Client: The target is a bacterial DinB-like domain-containing protein.

Target sequence: MTITLKDILKDHVRTMHGIIRKVIDDITEEESMRTIGSSPNHIKWQTGHLVFAAMLAGGALGAEMHPPEGWDKLFGRGAEPPDKQKHFPPMAQLRAQLYDFQAQIVSQIESVAEDRLTTRRQISGTWEDTPLNAVLFLCGHDFYHCGQIAMIRHDLGRERSFG

Starting minibinder: MLSDFFILFLFILKGFISKVENGFLNDSTAKSYLRRMKIAWEKAVEEYAEETGADPEEVKEIFRKYVLNVFEPNRELVEEVLDEIEEEED

Co-folded model of the target and the binder:
């Protein structure tokens, strides 16, 4: 047997990271504050949530990651709606942080013990799960945000990024 | 890289499990889910084997292990699904 669970997880995560890049990499600072319909959730807000999901995925795998100070109040669980907030970091800074966390996640998958991946543990708050399942659940969460961003991109007149 | 078909398979399987747990699965719906899962599974195995150079049977074995770990609370149901979608047609 030449392929491991870690190999599959790494490939899965890298596929999701590629999908994310396709929808945010070319978003301009001006476009990053755009929304669709009555939703206040602009692309910056969506991207900030991806950063926090990456932090949780890293934590599940044993990598401690720290977003910049103050971002929890903008993008974290329980943050005020984005239409009640006035100051967001530049889109370039959000992308840079997300891509850095994504690289750390891939690196951590390569070093994590396989037994850790499949042993139930506390992930966050009352959420108990295996790190494997937690990371995959967070990939689904990320895909939801990618879909929201893709709808905003379509509203901007952009072509579909992933299909 | 893992193919979009494997990701699709996981989402369809999650939906199938939810339908079973909530008692909303009838025979017609079950057949529809199984057909879509079978197609996604077969394409995922084929594409991954091609990309990695691995034997398709080895890919099926590791994919099965991965999926059973992901859906451990529903292991028995998932085993039945995987057995069904790998079954050859009469």
């Amino acid at each position: 047997m030449t392929i491991t669970l870690k190999d599959i997880l790494k490939d899965h995560v890298r596929t999701m990271h590629g999908i994310i890049r396709k929808v945010i990499d070319d978003i301009t600072e001006e476009e990053s504050m755009r929304t669709i319909g009555s939703s206040p959730n602009h692309i910056k807000w969506q991207t900030g949530h991806l950063v926090f999901a990456a932090m949780l995925a890293g934590g599940a795998l044993g990598a401690e990651m720290h977003p910049p100070e103050g971002w929890d109040k903008l993008f974290g669980r329980g943050a005020e709606p984005p239409d009640k907030q006035k100051h967001f970091p530049p889109m370039a800074q959000l992308r840079a942080q997300l891509y850095d966390f994504q690289a750390q996640i891939v690196s951590q998958i390569e070093s994590v013990a396989e037994d850790r991946l499949t042993t139930r543990r506390q992930i966050s708050g009352t959420w108990e799960d295996t790190p494997l399942n937690a990371v995959l659940f967070l990939c689904g969460h990320d895909f939801y945000h990618c879909g929201q961003i893709a709808m905003i991109r379509h509203d901007l007149g952009r072509e579909r990024s992933f299909g | 890289m893992l193919s979009d078909f494997f990701i699709l398979f996981l989402f369809i399987l999650k939906g199938f499990i939810s339908k079973v747990e909530n008692g909303f699965l009838n025979d017609s719906t079950a057949k529809s889910y199984l057909r879509r899962m079978k197609i996604a599974w077969e394409k995922a195995v084929e594409e991954y084997a091609e990309e990695t150079g691995a034997d398709p049977e080895e890919v099926k074995e590791i994919f099965r292990k991965y999926v059973l770990n992901v859906f451990e609370p529903n292991r028995e149901l998932v085993e039945e699904v995987l057995d069904e979608i790998e079954e050859e047609e009469d």

Consultant: Nothing here is measured; all structures and effects on binding are a model's predictions.

Client: Binder F24 sits in a loop, without lasting target contact. Does F24L improve binding over the starting design?

Consultant: No, predicted binding is on a par. Leucine makes no lasting contact either. The start remains the template, meaning the best design so far, on which each variant is built.

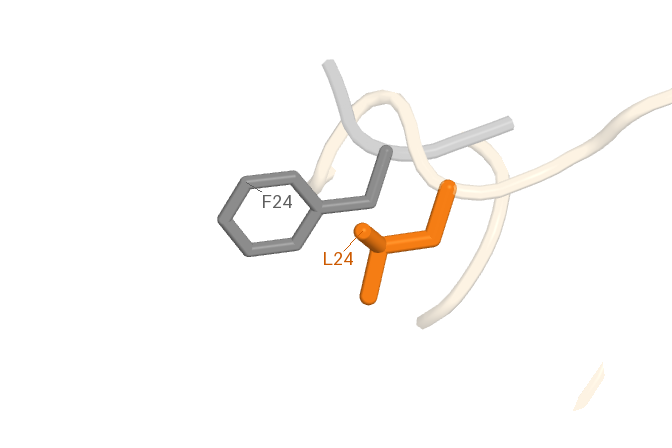
F24L, with the old side chain gray and the new orange; target residues, otherwise blue, are too distant to appear. Here and below, any dashes link polar atoms that lie close in one sampled model; the text goes by what most predictions agree on, which may be fewer bonds.

Client: In the binder's first helix, L10 grazes target H12. Does L10E push affinity up or down?

Consultant: Sharply down, in the prediction. No reliable bound arrangement emerges. Such a light contact hardly explains that; perhaps the charge is poorly tolerated there, or leucine supports the binder's fold.

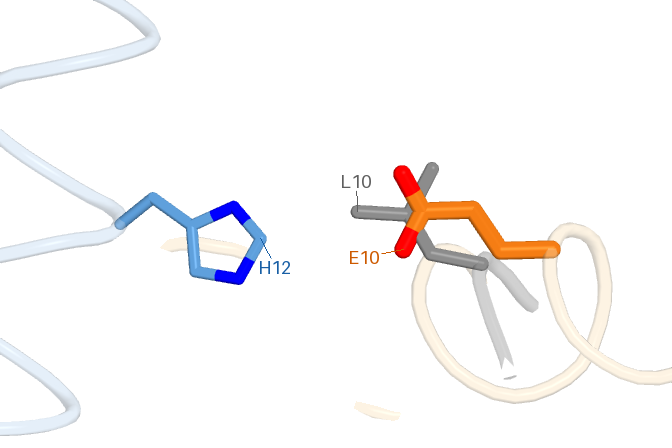
L10E beside target H12.

Client: K31, in the binder's second helix, has no stable target contact. Is binding increased, decreased or unchanged by K31R?

Consultant: Essentially unchanged, as modelled. Arginine keeps the positive charge and also stays off the target.

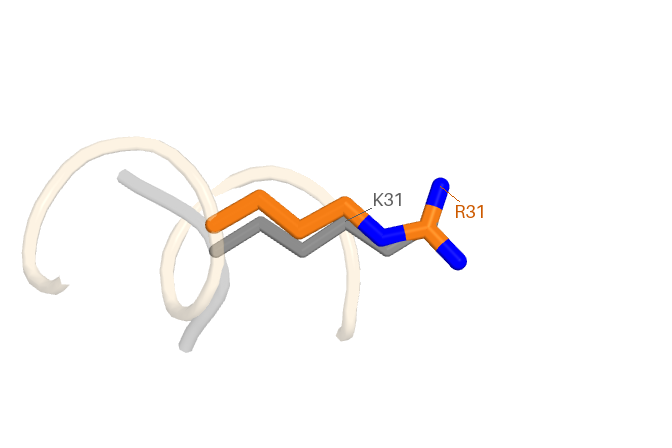
K31R, with no target residue near enough to show.

Client: Y48, in that same helix, rests against target I3, I8 and D11 and hydrogen-bonds to D11. Y48K: good idea or bad idea?

Consultant: Bad idea; predicted binding drops steeply. The binder has no convincing placement on the target, probably because lysine cannot replace a ring that covers hydrophobic residues while positioning a hydrogen bond.

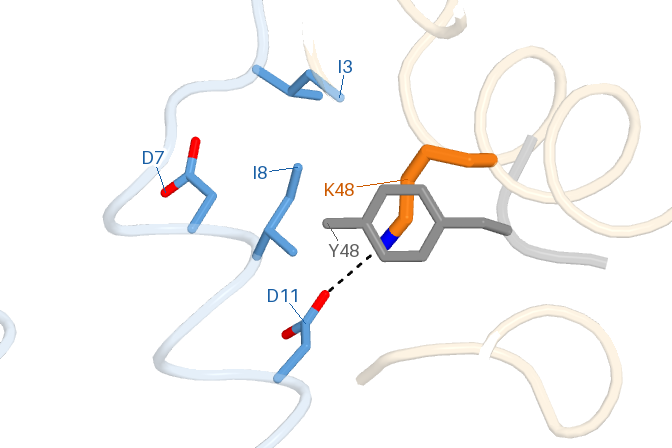
Y48K with target I3, D7, I8 and D11.

Client: D4, in the binder's first helix, lacks a consistent target partner. Would D4E lose grip?

Consultant: No, its expected grip stays about the same. Glutamate is longer but similarly charged, and finds no partner either.

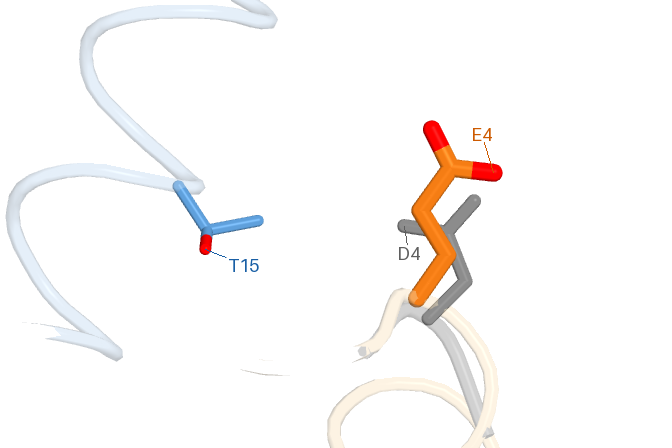
D4E near target T15.

Client: Binder M1, in the opening loop, lies against target R14 and T15. Does M1H improve on the template?

Consultant: No, computed binding is comparable. Histidine only brushes target D11 and T15, suggesting that methionine's packing is dispensable.

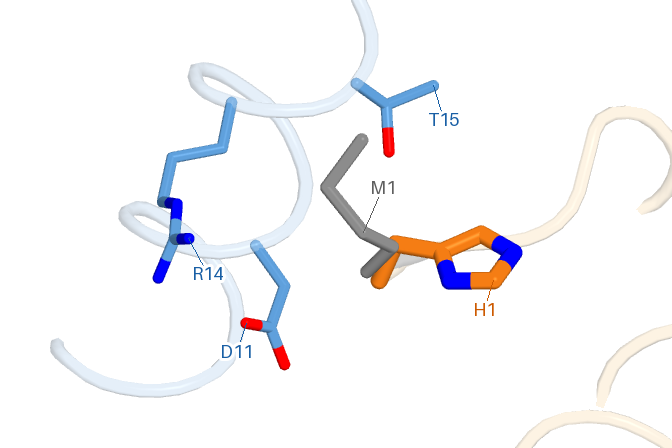
M1H with target D11, R14 and T15.

Client: N69, in the binder's third helix, contacts target L132. Which way does N69F move affinity?

Consultant: Up, by prediction, and this variant becomes the template. Phenylalanine keeps target L132 and adds T118 and T130. Its broad nonpolar ring likely suits the leucine and the threonine methyl groups better than a small polar amide does.

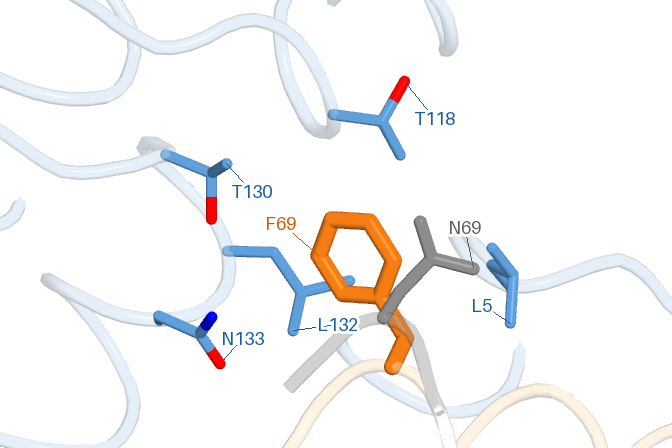
N69F among target L5, T118, T130, L132 and N133.

Client: F11, in the binder's first helix, leans on target F143. How would you classify F11M?

Consultant: Predicted binding is about unchanged, so the template keeps F11. Methionine has no persistent target contact, which suggests that the aromatic pairing contributes little.

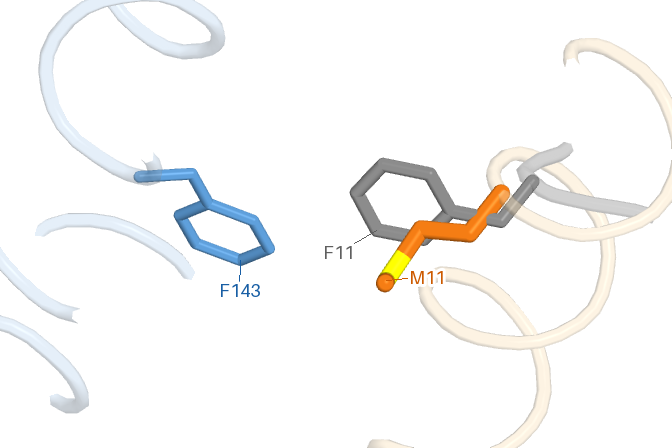
F11M near target F143.

Client: V70, in the binder's third helix, sits against target L136. Is V70R a good idea?

Consultant: A bad one; modelled binding drops. Arginine still meets L136, while binder F69 trades target T130 for L5. A long, charged side chain may fit this hydrophobic spot poorly and disturb its neighbour.

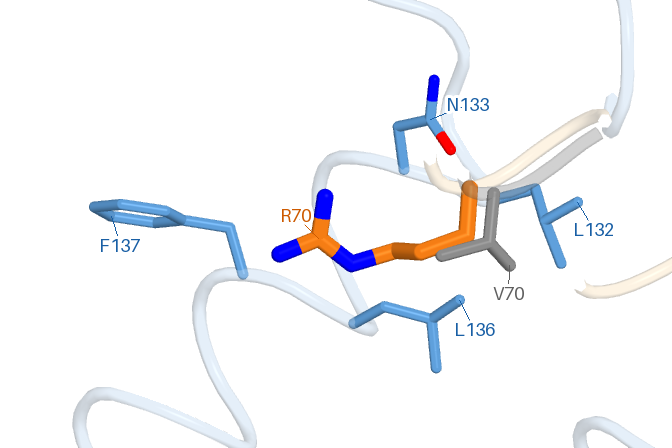
V70R with target L132, N133, L136 and F137.

Client: Binder F69 covers target T118, T130 and L132 in the template. Would F69Y lose grip?

Consultant: Yes, its predicted grip loosens greatly. Tyrosine retains target T118 and reaches L5, but loses T130 and L132. The added hydroxyl may be costly to bury, pushing the ring elsewhere.

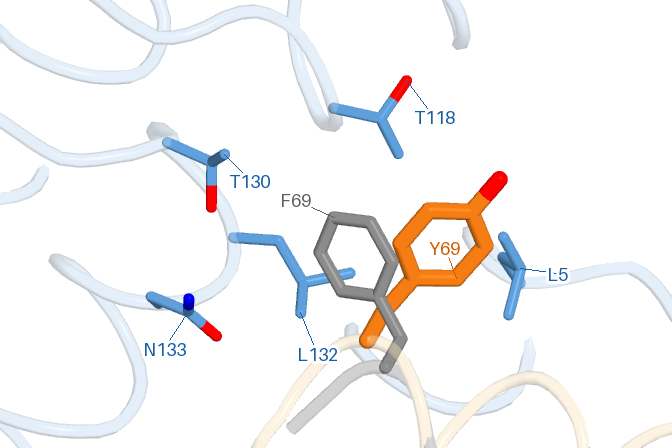
F69Y among target L5, T118, T130, L132 and N133.

Client: Binder D4 now just skims target T15. Does D4Y improve binding?

Consultant: Yes, predicted binding improves, and the mutation joins N69F in the template. Tyrosine shows no settled target contact in this comparison, so the contacts leave the gain unexplained.

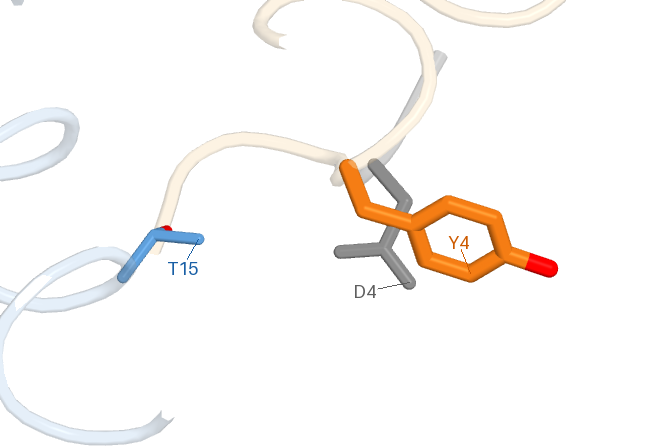
D4Y near target T15.

Client: I62, in the binder's third helix, nestles against target I3, T4, L5 and I8. Does I62G send affinity up or down?

Consultant: Up, as computed, so the template takes G62. Glycine only grazes target I3 and I8, and binder Y48 loses I8. However, binder A54 gains contact with target I3, and binder E58 meets target M1 and hydrogen-bonds to its backbone. Removing bulk may let the target's N-terminus settle closer.

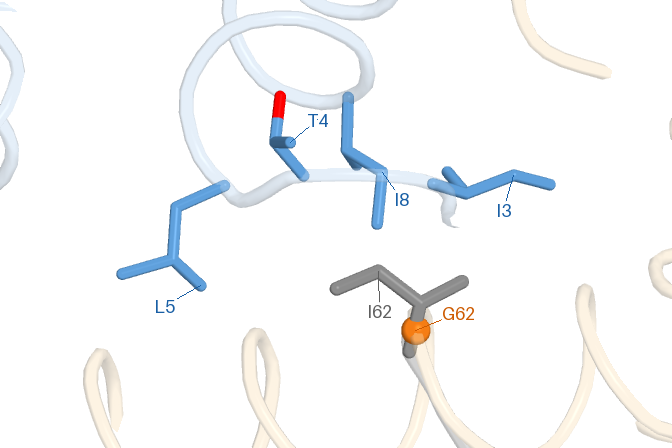
I62G with target I3, T4, L5 and I8.

Client: Binder V70 still touches target L136. On this template, is binding increased, decreased or unchanged by V70R?

Consultant: Greatly decreased, in the prediction. Arginine keeps L136 and binder Y66 gains it, but binder V59 loses target I3. Charge and bulk again seem unsuited to this spot.

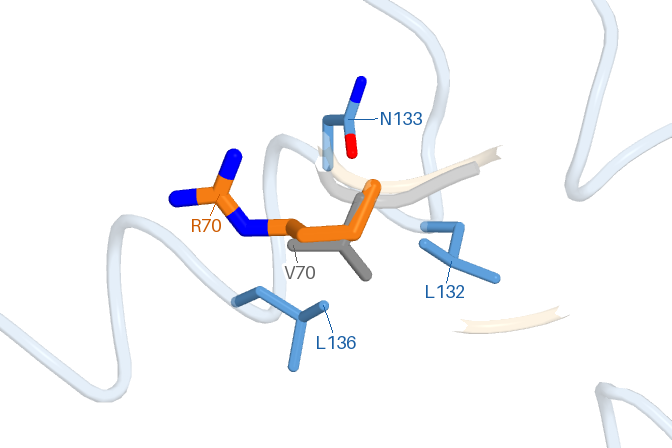
V70R with target L132, N133 and L136.

Client: F6, in the binder's first helix, has no regular target contact. F6L: good idea or bad?

Consultant: Bad; expected binding falls sharply. Leucine brushes target I8, and binder A54 loses target I3. Phenylalanine might brace the binder's own fold, though these contacts cannot establish that.

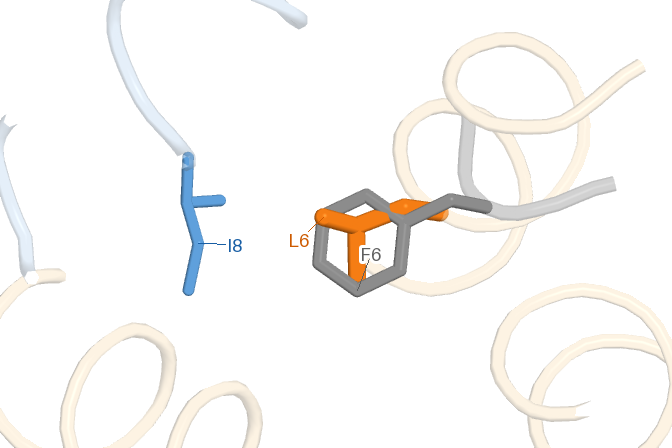
F6L near target I8.

Client: Would V70K, replacing the binder valine against target L136, loosen the grip?

Consultant: Yes, the modelled grip is far looser. Lysine keeps L136, binder Y66 gains it, and the backbone of binder M1 hydrogen-bonds to target D11, but binder V59 loses target I3. As with arginine, placing a long, charged side chain beside leucine probably outweighs the added contacts.

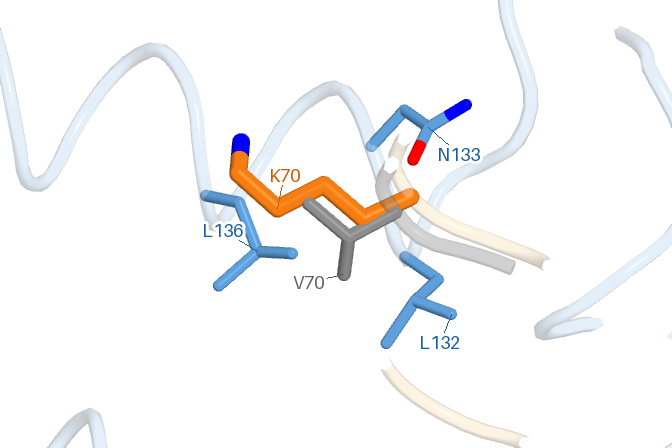
V70K with target L132, N133 and L136.

Client: Binder F11 has no sustained target contact in the current template. Does F11W improve binding?

Consultant: No, predicted binding is about level, and the template stands. Tryptophan only skims target F143, so the larger ring appears to add little.

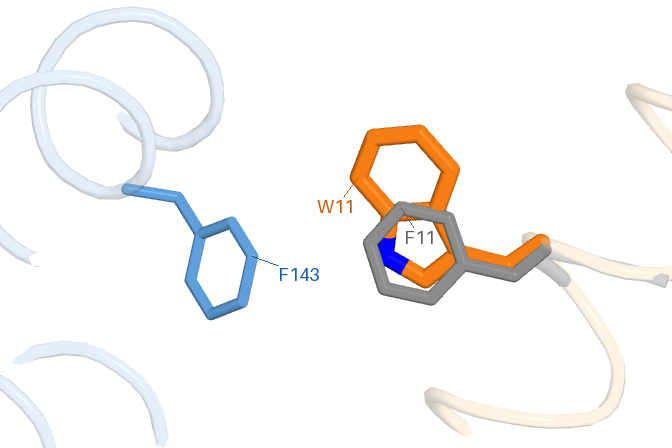
F11W near target F143.

Client: Which design is best overall?

Consultant: The one carrying N69F, D4Y and I62G. It is predicted to bind far better than the start, with a confidently modelled interface.

Final sequence: MLSYFFILFLFILKGFISKVENGFLNDSTAKSYLRRMKIAWEKAVEEYAEETGADPEEVKEGFRKYVLFVFEPNRELVEEVLDEIEEEED

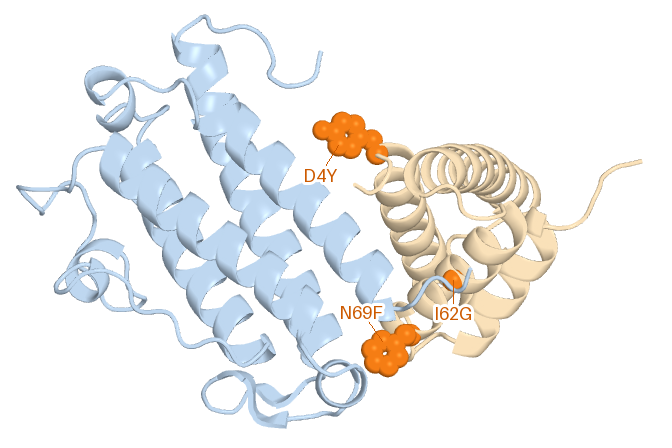
The final complex, with the target pale blue, the binder pale orange and side chains that differ from the start as orange spheres.

Client: What does this target want from a binder?

Consultant: The predictions favor hydrophobic packing supported by hydrogen bonds. Binder Y48 covers target I3 and bonds to D11, while binder Y66 covers target L5, I8 and L9 and bonds to H12. Binder L2 lies against target I8, D11 and H12, and binder E58 holds the backbone of target M1. Of these, only Y48 is probed by mutation; the others' roles rest on the modelled structure.

They also favor phenylalanine at binder position 69, against target T118, T130 and L132, and compact, nonpolar valine at 70, against target L136. Glycine is preferred to isoleucine at binder position 62. Tyrosine is preferred at 4, and in the final model it rests on target T15 and I19, a possible reason for its benefit. Binder positions 1, 11, 24 and 31 tolerate the mutations tried.

On the binder, the predictions favor avoiding glutamate at 10, lysine at 48, long positive side chains at 70 and a hydroxyl on the ring at 69. They also argue against swapping F6 for leucine, even though F6 lacks a lasting target contact.